Substitutions at the interface of a minibinder and a YdhG-like protein

A tyrosine on a loop of the target, a YdhG-like domain-containing protein from Bacteroidota, met side chains from two helices of a 93-residue minibinder. The site around it combined largely hydrophobic strands with several lysines and arginines. All structures and outcomes described here were computed, and none rests on a binding measurement.

Target sequence: MNNRHQWRFNVSQRLMEPGTKAFLEFVRKILIPLPGVTEKMCYNTPAFYVNKKIFCRLREDCETFVVQSIERDKWMEAAPLIFYITDHYLNTDYILVDLKTVSPDDLKSLLLTAWRNRAPKKLLEGYERLTQ

Starting binder sequence: SKEEAKEALKKAAEEALKSGKLSEEEIKEAEELLEILEENEEASEQLVDAYMDIIEGAKNKEEKKEGLKDLIGMMDISQKLTKIIVSNLIELQ

Folding the sequences together gives this model.
């Protein structure tokens, strides 16, 4: 088995793990009902888009979520073992979230904020009317 | 078309490999992207759809560049490779 097949095999196996499926089901329960949200693979793992703009993605380790966050410094200051970046994300507004340790409330807050940040204004106005 | 968009993504990664600017690890990252585009039909079609959505929805070149940075920047690859791929995709437009 060459390195390319082994690499694909390892990611595919991690995606099938019961823990990963449970995290994705939790994320889908939060995000799919939101206006304009679709799920598509980005690279080799699931990602979520609002009106064609990506705002979060499962990382290849299947234990970390990449989320758009303009307030990422506050999250990283509060809990750096849960919320962090690597060098790739330094010049982005993306934050990494450890799915094993993040509270469900914190994850939901991050995901909803990312959706709001990347959603078109007209879509957000419609959503606010329905929730009021 | 989807075929043209897939070819553009492949060509952008191939040009990055030919550039002579990539480290050994960055070469592996670009080769992995090409492998997905060639061998994983479901993942490649969904990535191509996301790419096409950006290109078709953007009003101008700057919006195309920003959208591509957002998409490619979600991948866990080097910032240098990200910039090269985005630049190559813009040139193919």
């Amino acid at each position: 088995m060459n390195n390319r097949h082994q690499w694909r095999f390892n990611v595919s196996q991690r995606l099938m793990e019961p823990g990963t499926k449970a995290f994705l089901e939790f994320v889908r329960k939060i995000l799919i009902p939101l206006p304009g949200v679709t799920e598509k693979m980005c690279y080799n793992t699931p990602a979520f888009y609002v009106n064609k703009k990506i705002f979060c993605r499962l990382r290849e380790d299947c234990e970390t979520f990449v989320v758009q966050s303009i307030e990422r410094d506050k999250w990283m200051e509060a809990a750096p073992l849960i919320f962090y970046i690597t060098d790739h994300y330094l010049n982005t507004d993306y934050i990494l979230v450890d799915l094993k340790t993040v509270s469900p409330d914190d994850l939901k807050s991050l995901l909803l904020t990312a959706w709001r940040n990347r959603a078109p204004k007209k879509l957000l106005e419609g959503y606010e009317r329905l929730t009021q | 078309s989807k075929e043209e968009a897939k070819e553009a993504l492949k060509k952008a990664a191939e040009e990055a490999l030919k550039s002579g600017k990539l480290s050994e690890e960055e070469i592996k990252e670009a080769e992995e992207l090409l492998e997905i585009l060639e061998e994983n039909e479901e993942a490649s079609e969904q990535l191509v759809d996301a790419y096409m959505d950006i290109i078709e929805g953007a009003k101008n070149k700057e919006e195309k560049k920003e959208g591509l940075k957002d998409l490619i920047g979600m991948m866990d690859i080097s910032q240098k490779l990200t910039k090269i791929i985005v630049s190559n995709l813009i040139e193919l437009q």

In the starting complex, binder helix 2 lay against that tyrosine, Y43, and helix 3 ran past target K40, Y49 and K52. Helix 4 covered the strands, and the segment after it reached target H88 and N91. Each round altered the best design so far, called the current lead, and was compared with it.

Round 1 combined D53->G and L71->D. Binder D53 had formed a salt bridge with target K40 and touched K52, while L71 had rested on target Y49. By the model, the variant was far less likely to bind, and it could not be placed reliably. Removing a charge pair and putting a carboxylate into a hydrophobic contact were both plausible causes.

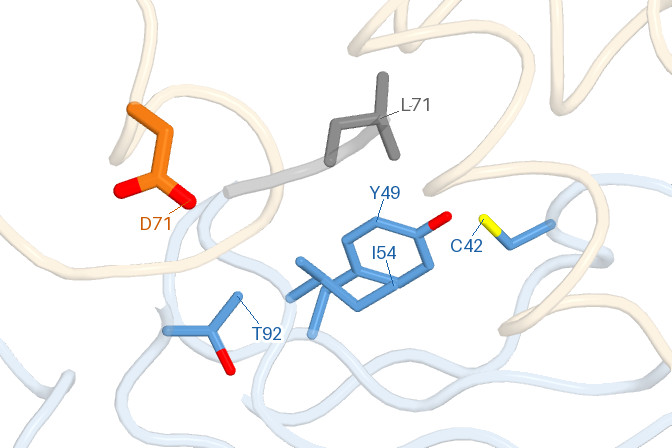
Binder L71->D, overlaid on the earlier pose, with the old side chain gray, the new one orange and target C42, Y49, I54 and T92 blue. The close-ups each come from a single predicted structure, whose polar contacts are dashed; the text follows the consensus of the predictions, so the two can differ.

Round 2 paired L71->Y, at the same contact with target Y49, with I77->D in the loop after helix 4, where the backbone had hydrogen-bonded to target H88. Binding became much less likely in the model. The binder shifted, Y71 met target C42, and D77 only grazed H88. Either the bulkier ring or the added charge may have displaced it.

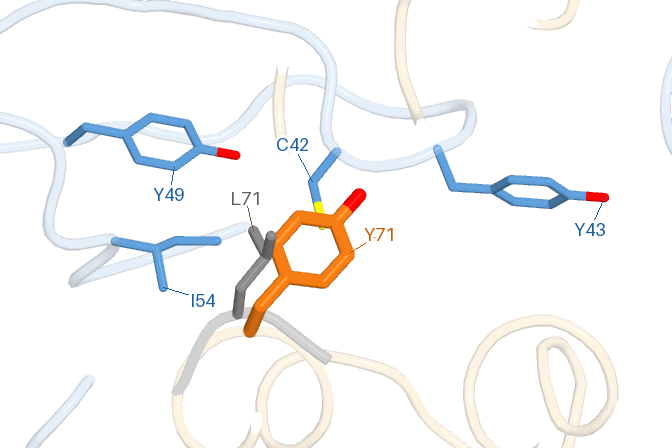
Binder L71->Y beside target C42, Y43, Y49 and I54.

Round 3 introduced E35->Q and M74->V. Binder E35 had paired with target R8, and M74 had reached from helix 4 into a pocket formed by target I54, F55, C56, R57, V66 and Y94. The predicted likelihood of binding fell sharply, and no dependable pose emerged. A short, branched valine probably could not fill the pocket, although the lost charge may also have mattered.

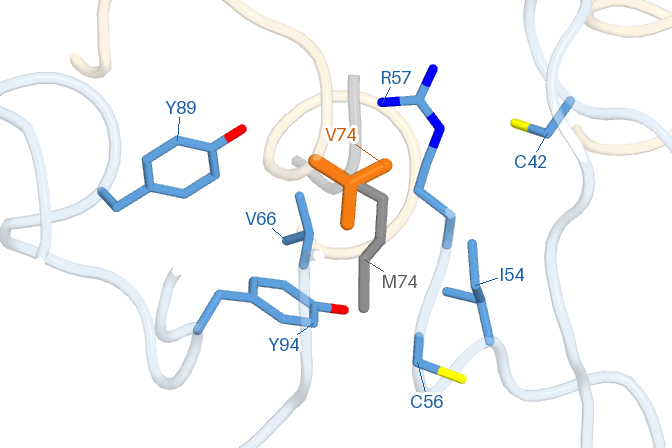
Binder M74->V among target residues including I54, C56, R57, V66 and Y94.

Round 4 made the single substitution G73->F in helix 4, where glycine had contributed a backbone hydrogen bond to target H88. The model judged this design far less likely to bind. The bond survived, and the ring lay against target H88, Y89, T92 and Y94, while some contacts on binder helices 2 and 3 disappeared. The ring may have crowded a place where the helix needed to approach closely.

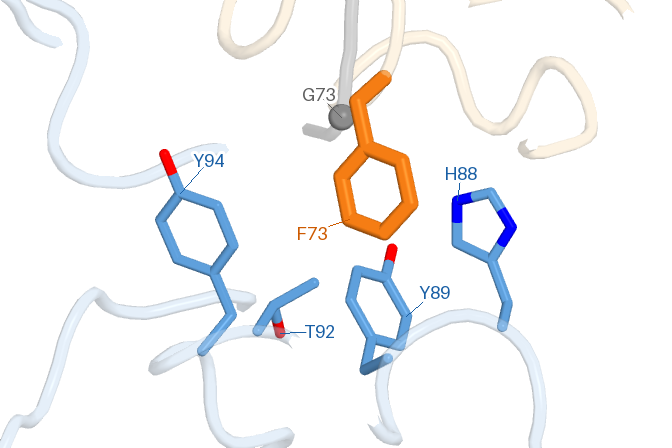
Binder G73->F with target H88, Y89, T92 and Y94.

In round 5, L33->G accompanied Q46->F. Binder L33 had touched target Y43, and Q46 had lain against target K40 and M41, hydrogen-bonding to the M41 backbone. The pair was less likely to bind, by the model. In a shifted pose, G33 made no lasting contact and F46 met target C42 and Y43. Aromatic packing apparently did not compensate for losing the leucine, the glutamine's hydrogen bond, or both.

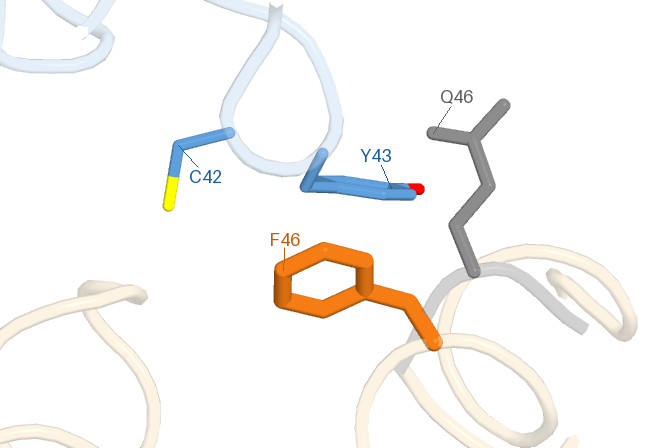
Binder Q46->F near target C42 and Y43, with the old binder overlaid on the new pose.

Round 6 tested D70->I in helix 4. The aspartate had formed a salt bridge with target R118 and a backbone hydrogen bond to Y94. Predicted binding became far less likely. Isoleucine kept the backbone bond and still touched R118, which suggested that the charge pairing was the important loss.

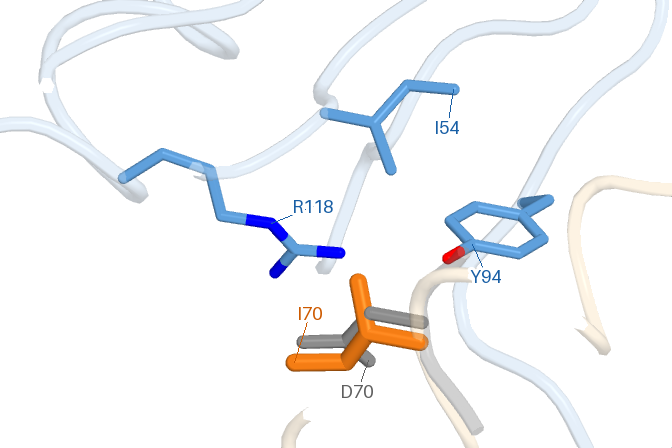
Binder D70->I with target I54, Y94 and R118.

Round 7 brought in two aromatic residues, I54->W and I77->Y. The binder's I54, in helix 3, had only brushed target K52, and I77 had bonded through its backbone to target H88. The model found the result much less likely to bind. Without a trustworthy pose, excess bulk at either position remained only a possible explanation.

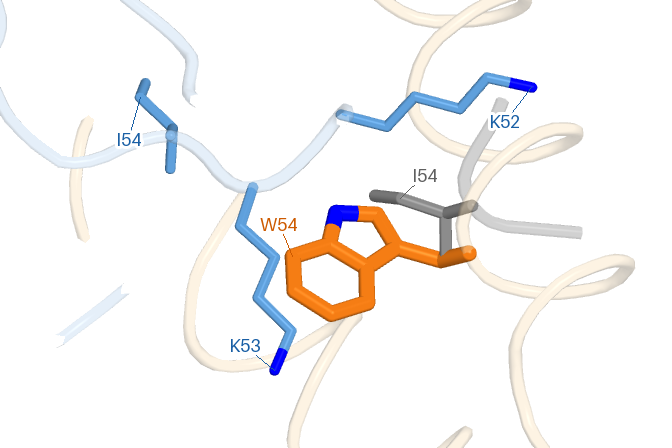
Binder I54->W near target K52, K53 and I54.

Round 8 joined E32->K to I54->M, again at the marginal contact with target K52. Binder E32 had lain against target W7 and Y43 and hydrogen-bonded to the latter. The modelled chance of binding dropped steeply, and the complex had no reliable arrangement. Charge reversal could have disturbed the Y43 contact, but its effect was not separated from that of the methionine.

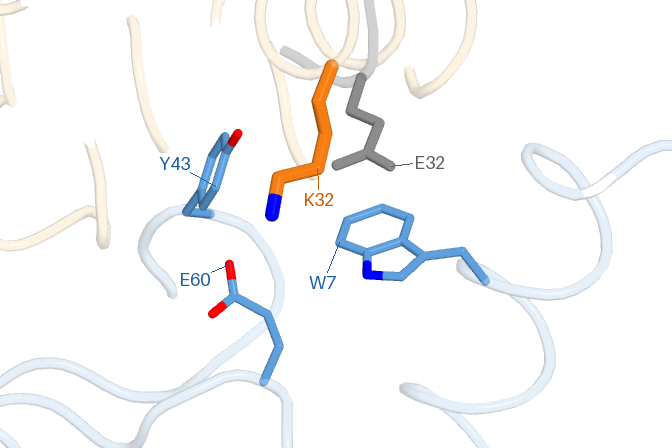
Binder E32->K with target W7, Y43 and E60.

Round 9 made M75->G at the end of helix 4. The methionine had touched target C42 and Y43, and its backbone had bonded to H88. This variant was more likely to bind, by the model, and replaced the starting design as the current lead. G75 only skimmed target Y43, R57 and Y89, but binder E29 gained a hydrogen bond to target H88, A43 a backbone bond to target N44, and Q46 a contact with target C42. Removing the side chain may have let the helices settle better around the Y43 loop. Contacts of binder L33, I36 and Q46 that had vanished in rounds 2 and 4 vanished here too, so their loss alone was unlikely to explain those setbacks.

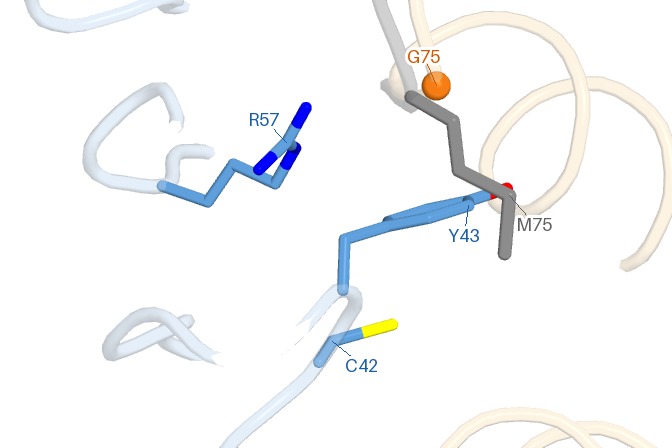
Binder M75->G beside target C42, Y43 and R57.

Round 10 added I36->M and Q79->Y to the G75 design. Binder I36 had rested on target Y43, while Q79, in helix 5, had touched target N91 and bonded to its backbone. The model rated binding more likely, and both substitutions were carried forward. M36 stayed on Y43, Y79 spread across target N91 and T92, and binder S78 gained contact with target H88. The flexible methionine, the broader tyrosine surface or both may have improved the fit.

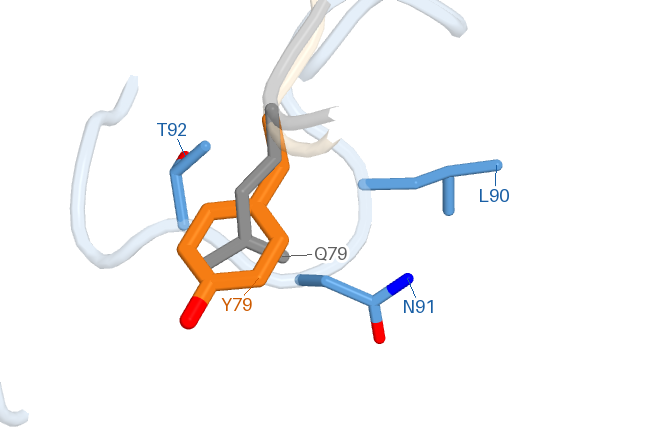
Binder Q79->Y with target L90, N91 and T92.

Round 11 tried G75->D, where the current lead had only slight contact with target Y43 and R57. Binding was predicted to be less likely. D75 formed salt bridges with target R4 and R8 and touched Y43, but it sat near the like-charged E60, and binder M74 lost contact with target C56, V67 and Q68. As with methionine, a side chain here seemed to cost more in overall fit than it gained locally.

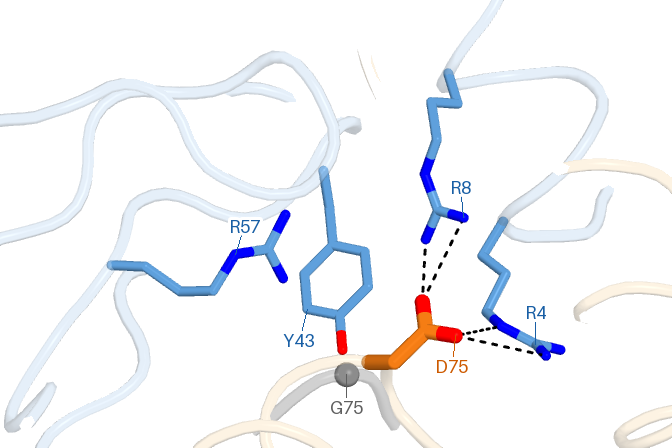
Binder G75->D among target R4, R8, Y43 and R57.

Round 12 combined E42->Y and D70->S. Binder E42 had scarcely reached target N44, whereas D70 had hydrogen-bonded to target Y94 and paired with R118. By the model, this design was less likely to bind than the current lead. Y42 merely brushed target M41 and N44, and S70 offered R118 a hydrogen bond in place of the salt bridge. That agreed with the preference for a negative charge inferred in round 6, though the tyrosine may have contributed.

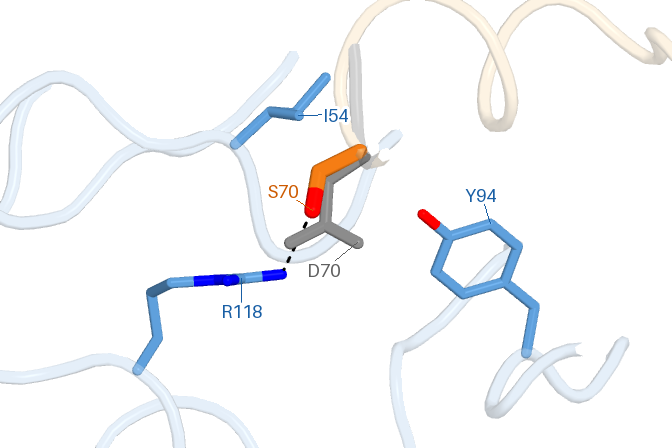
Binder D70->S with target I54, Y94 and R118.

Round 13 made E29->L in helix 2, where glutamate had both touched and hydrogen-bonded to target H88. The substitution lowered the predicted likelihood of binding. Leucine remained against the histidine without the bond, suggesting that this position benefited from a polar partner for the imidazole ring.

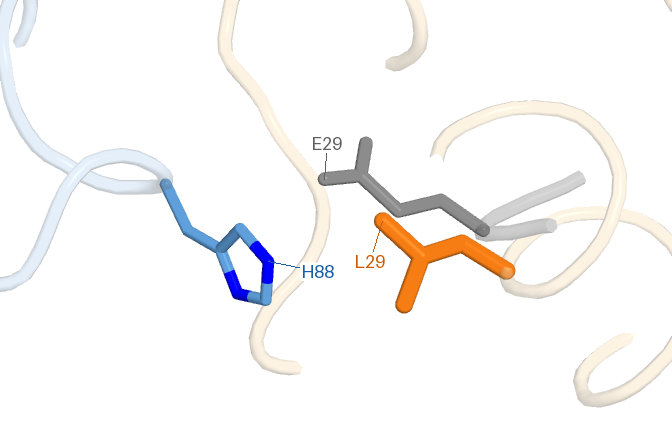
Binder E29->L beside target H88.

Round 14 coupled A43->L with the reversion Y79->Q. Binder A43 had bonded through its backbone to target N44, and Y79 had covered target N91 and T92. The variant came out less likely to bind in the model. L43 touched target R8, F9, Y43 and N44 but lacked the backbone bond. Q79 kept both neighbours and bonded to the N91 backbone, while binder S78 left target H88. Either substitution could have been responsible, and the added packing evidently did not make up the loss.

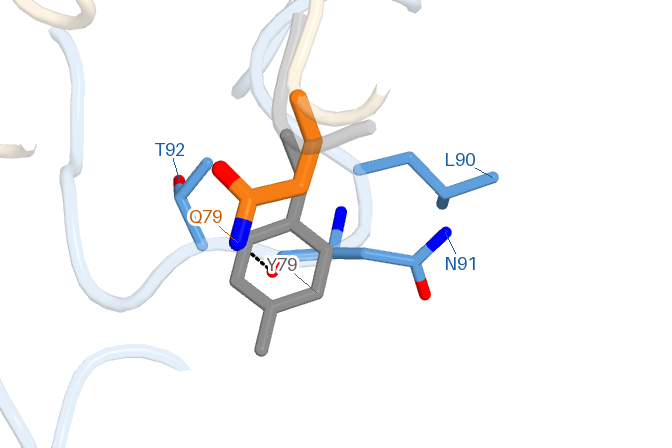
Binder Y79->Q with target L90, N91 and T92.

Round 15 introduced Q46->Y and M74->W. In the current lead, Q46 had touched target M41 and C42 and hydrogen-bonded to Y43 and N44, while M74 had occupied the pocket on the strands. The model made binding far less likely. Y46 retained only the M41 contact. W74 still sat in the pocket and bonded to target Y94, but binder A43 lost its bond to target N44 and D53 its salt bridge to target K52. The missing loop hydrogen bonds, or displacement by the large indole, could have accounted for the decline.

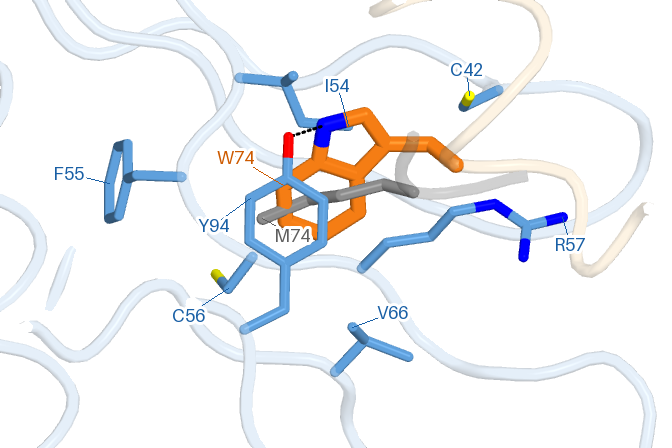
Binder M74->W among target residues including I54, F55, C56, R57, V66 and Y94.

Round 16 paired E39->Q with L47->Y. Binder E39 had no persistent partner in the current lead, and L47, in helix 3, had leaned on target Y43. This design was much less likely to bind, by the model. Q39 remained unengaged and Y47 still met Y43, but binder M36 lost its contact with that ring and D53 its salt bridge to target K52. The larger residue at 47 may have crowded its neighbours, although it was not tested alone.

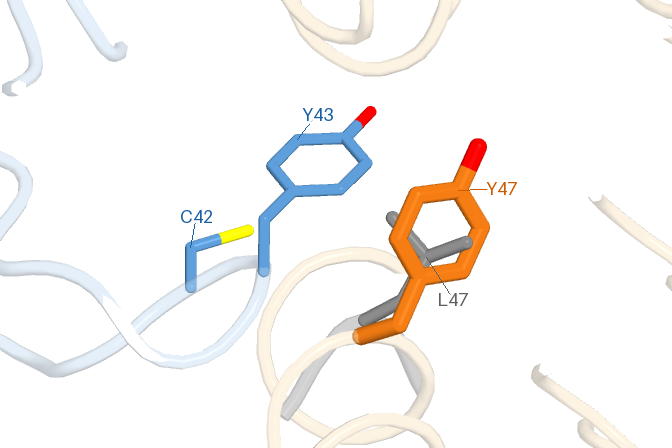
Binder L47->Y beside target C42 and Y43.

Round 17 made E39->N in helix 2 and T82->V in helix 5, neither position having held a stable contact with the target. The model considered the variant less likely to bind. The new residues were equally unengaged, while binder M74 exchanged target V67 and Q68 for R57 and V66. The contacts offered no clear explanation.

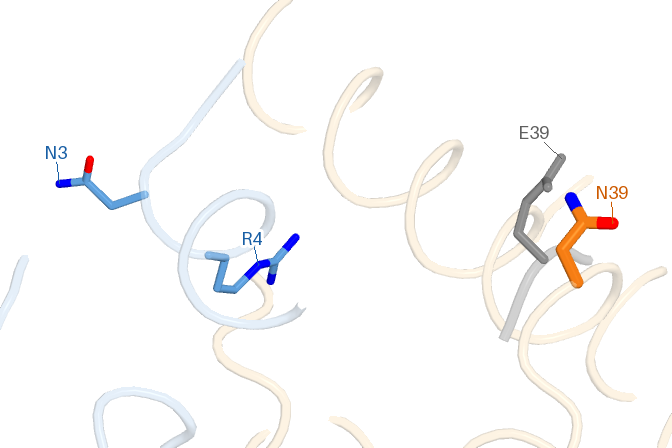
Binder E39->N with target N3 and R4.

The best design overall was therefore that of round 10, carrying I36->M, M75->G and Q79->Y. By the model, it was far more likely to bind than the starting design, and its interface was predicted with confidence.

Final binder sequence: SKEEAKEALKKAAEEALKSGKLSEEEIKEAEELLEMLEENEEASEQLVDAYMDIIEGAKNKEEKKEGLKDLIGMGDISYKLTKIIVSNLIELQ

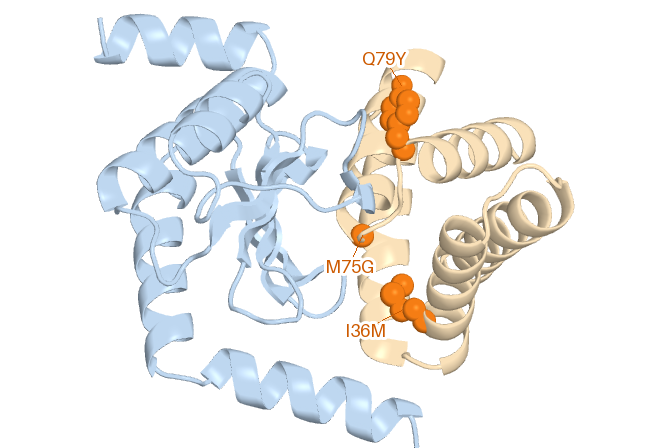
The whole final complex, with the target pale blue, the binder pale orange and the side chains that differ from the start as orange spheres.

The predictions favored a binder with flexible hydrophobic side chains at its centre: methionine at 74 in the pocket around target I54, F55, C56 and Y94, and M36 and L47 against target Y43. Around these they favored acidic binder residues facing basic ones, with D70 at target R118 and D53 at target K40 and K52. Polar contacts completed the interface, from binder E29 to target H88 and from Q46 and the A43 backbone to the target's Y43 and N44 loop, while binder Y79 lay over target N91 and T92. Single substitutions supported glutamate at 29, aspartate at 70 and glycine at 73 and 75, whereas the other preferences rested on paired changes and modelled contacts. The predictions disfavored adding side chains at those glycines or removing the charge at 70 and, less certainly, placing valine or tryptophan at 74 or aromatic rings at 46 and 47. Leaving room for the helices to approach appeared to serve this target better than adding bulk for extra contact.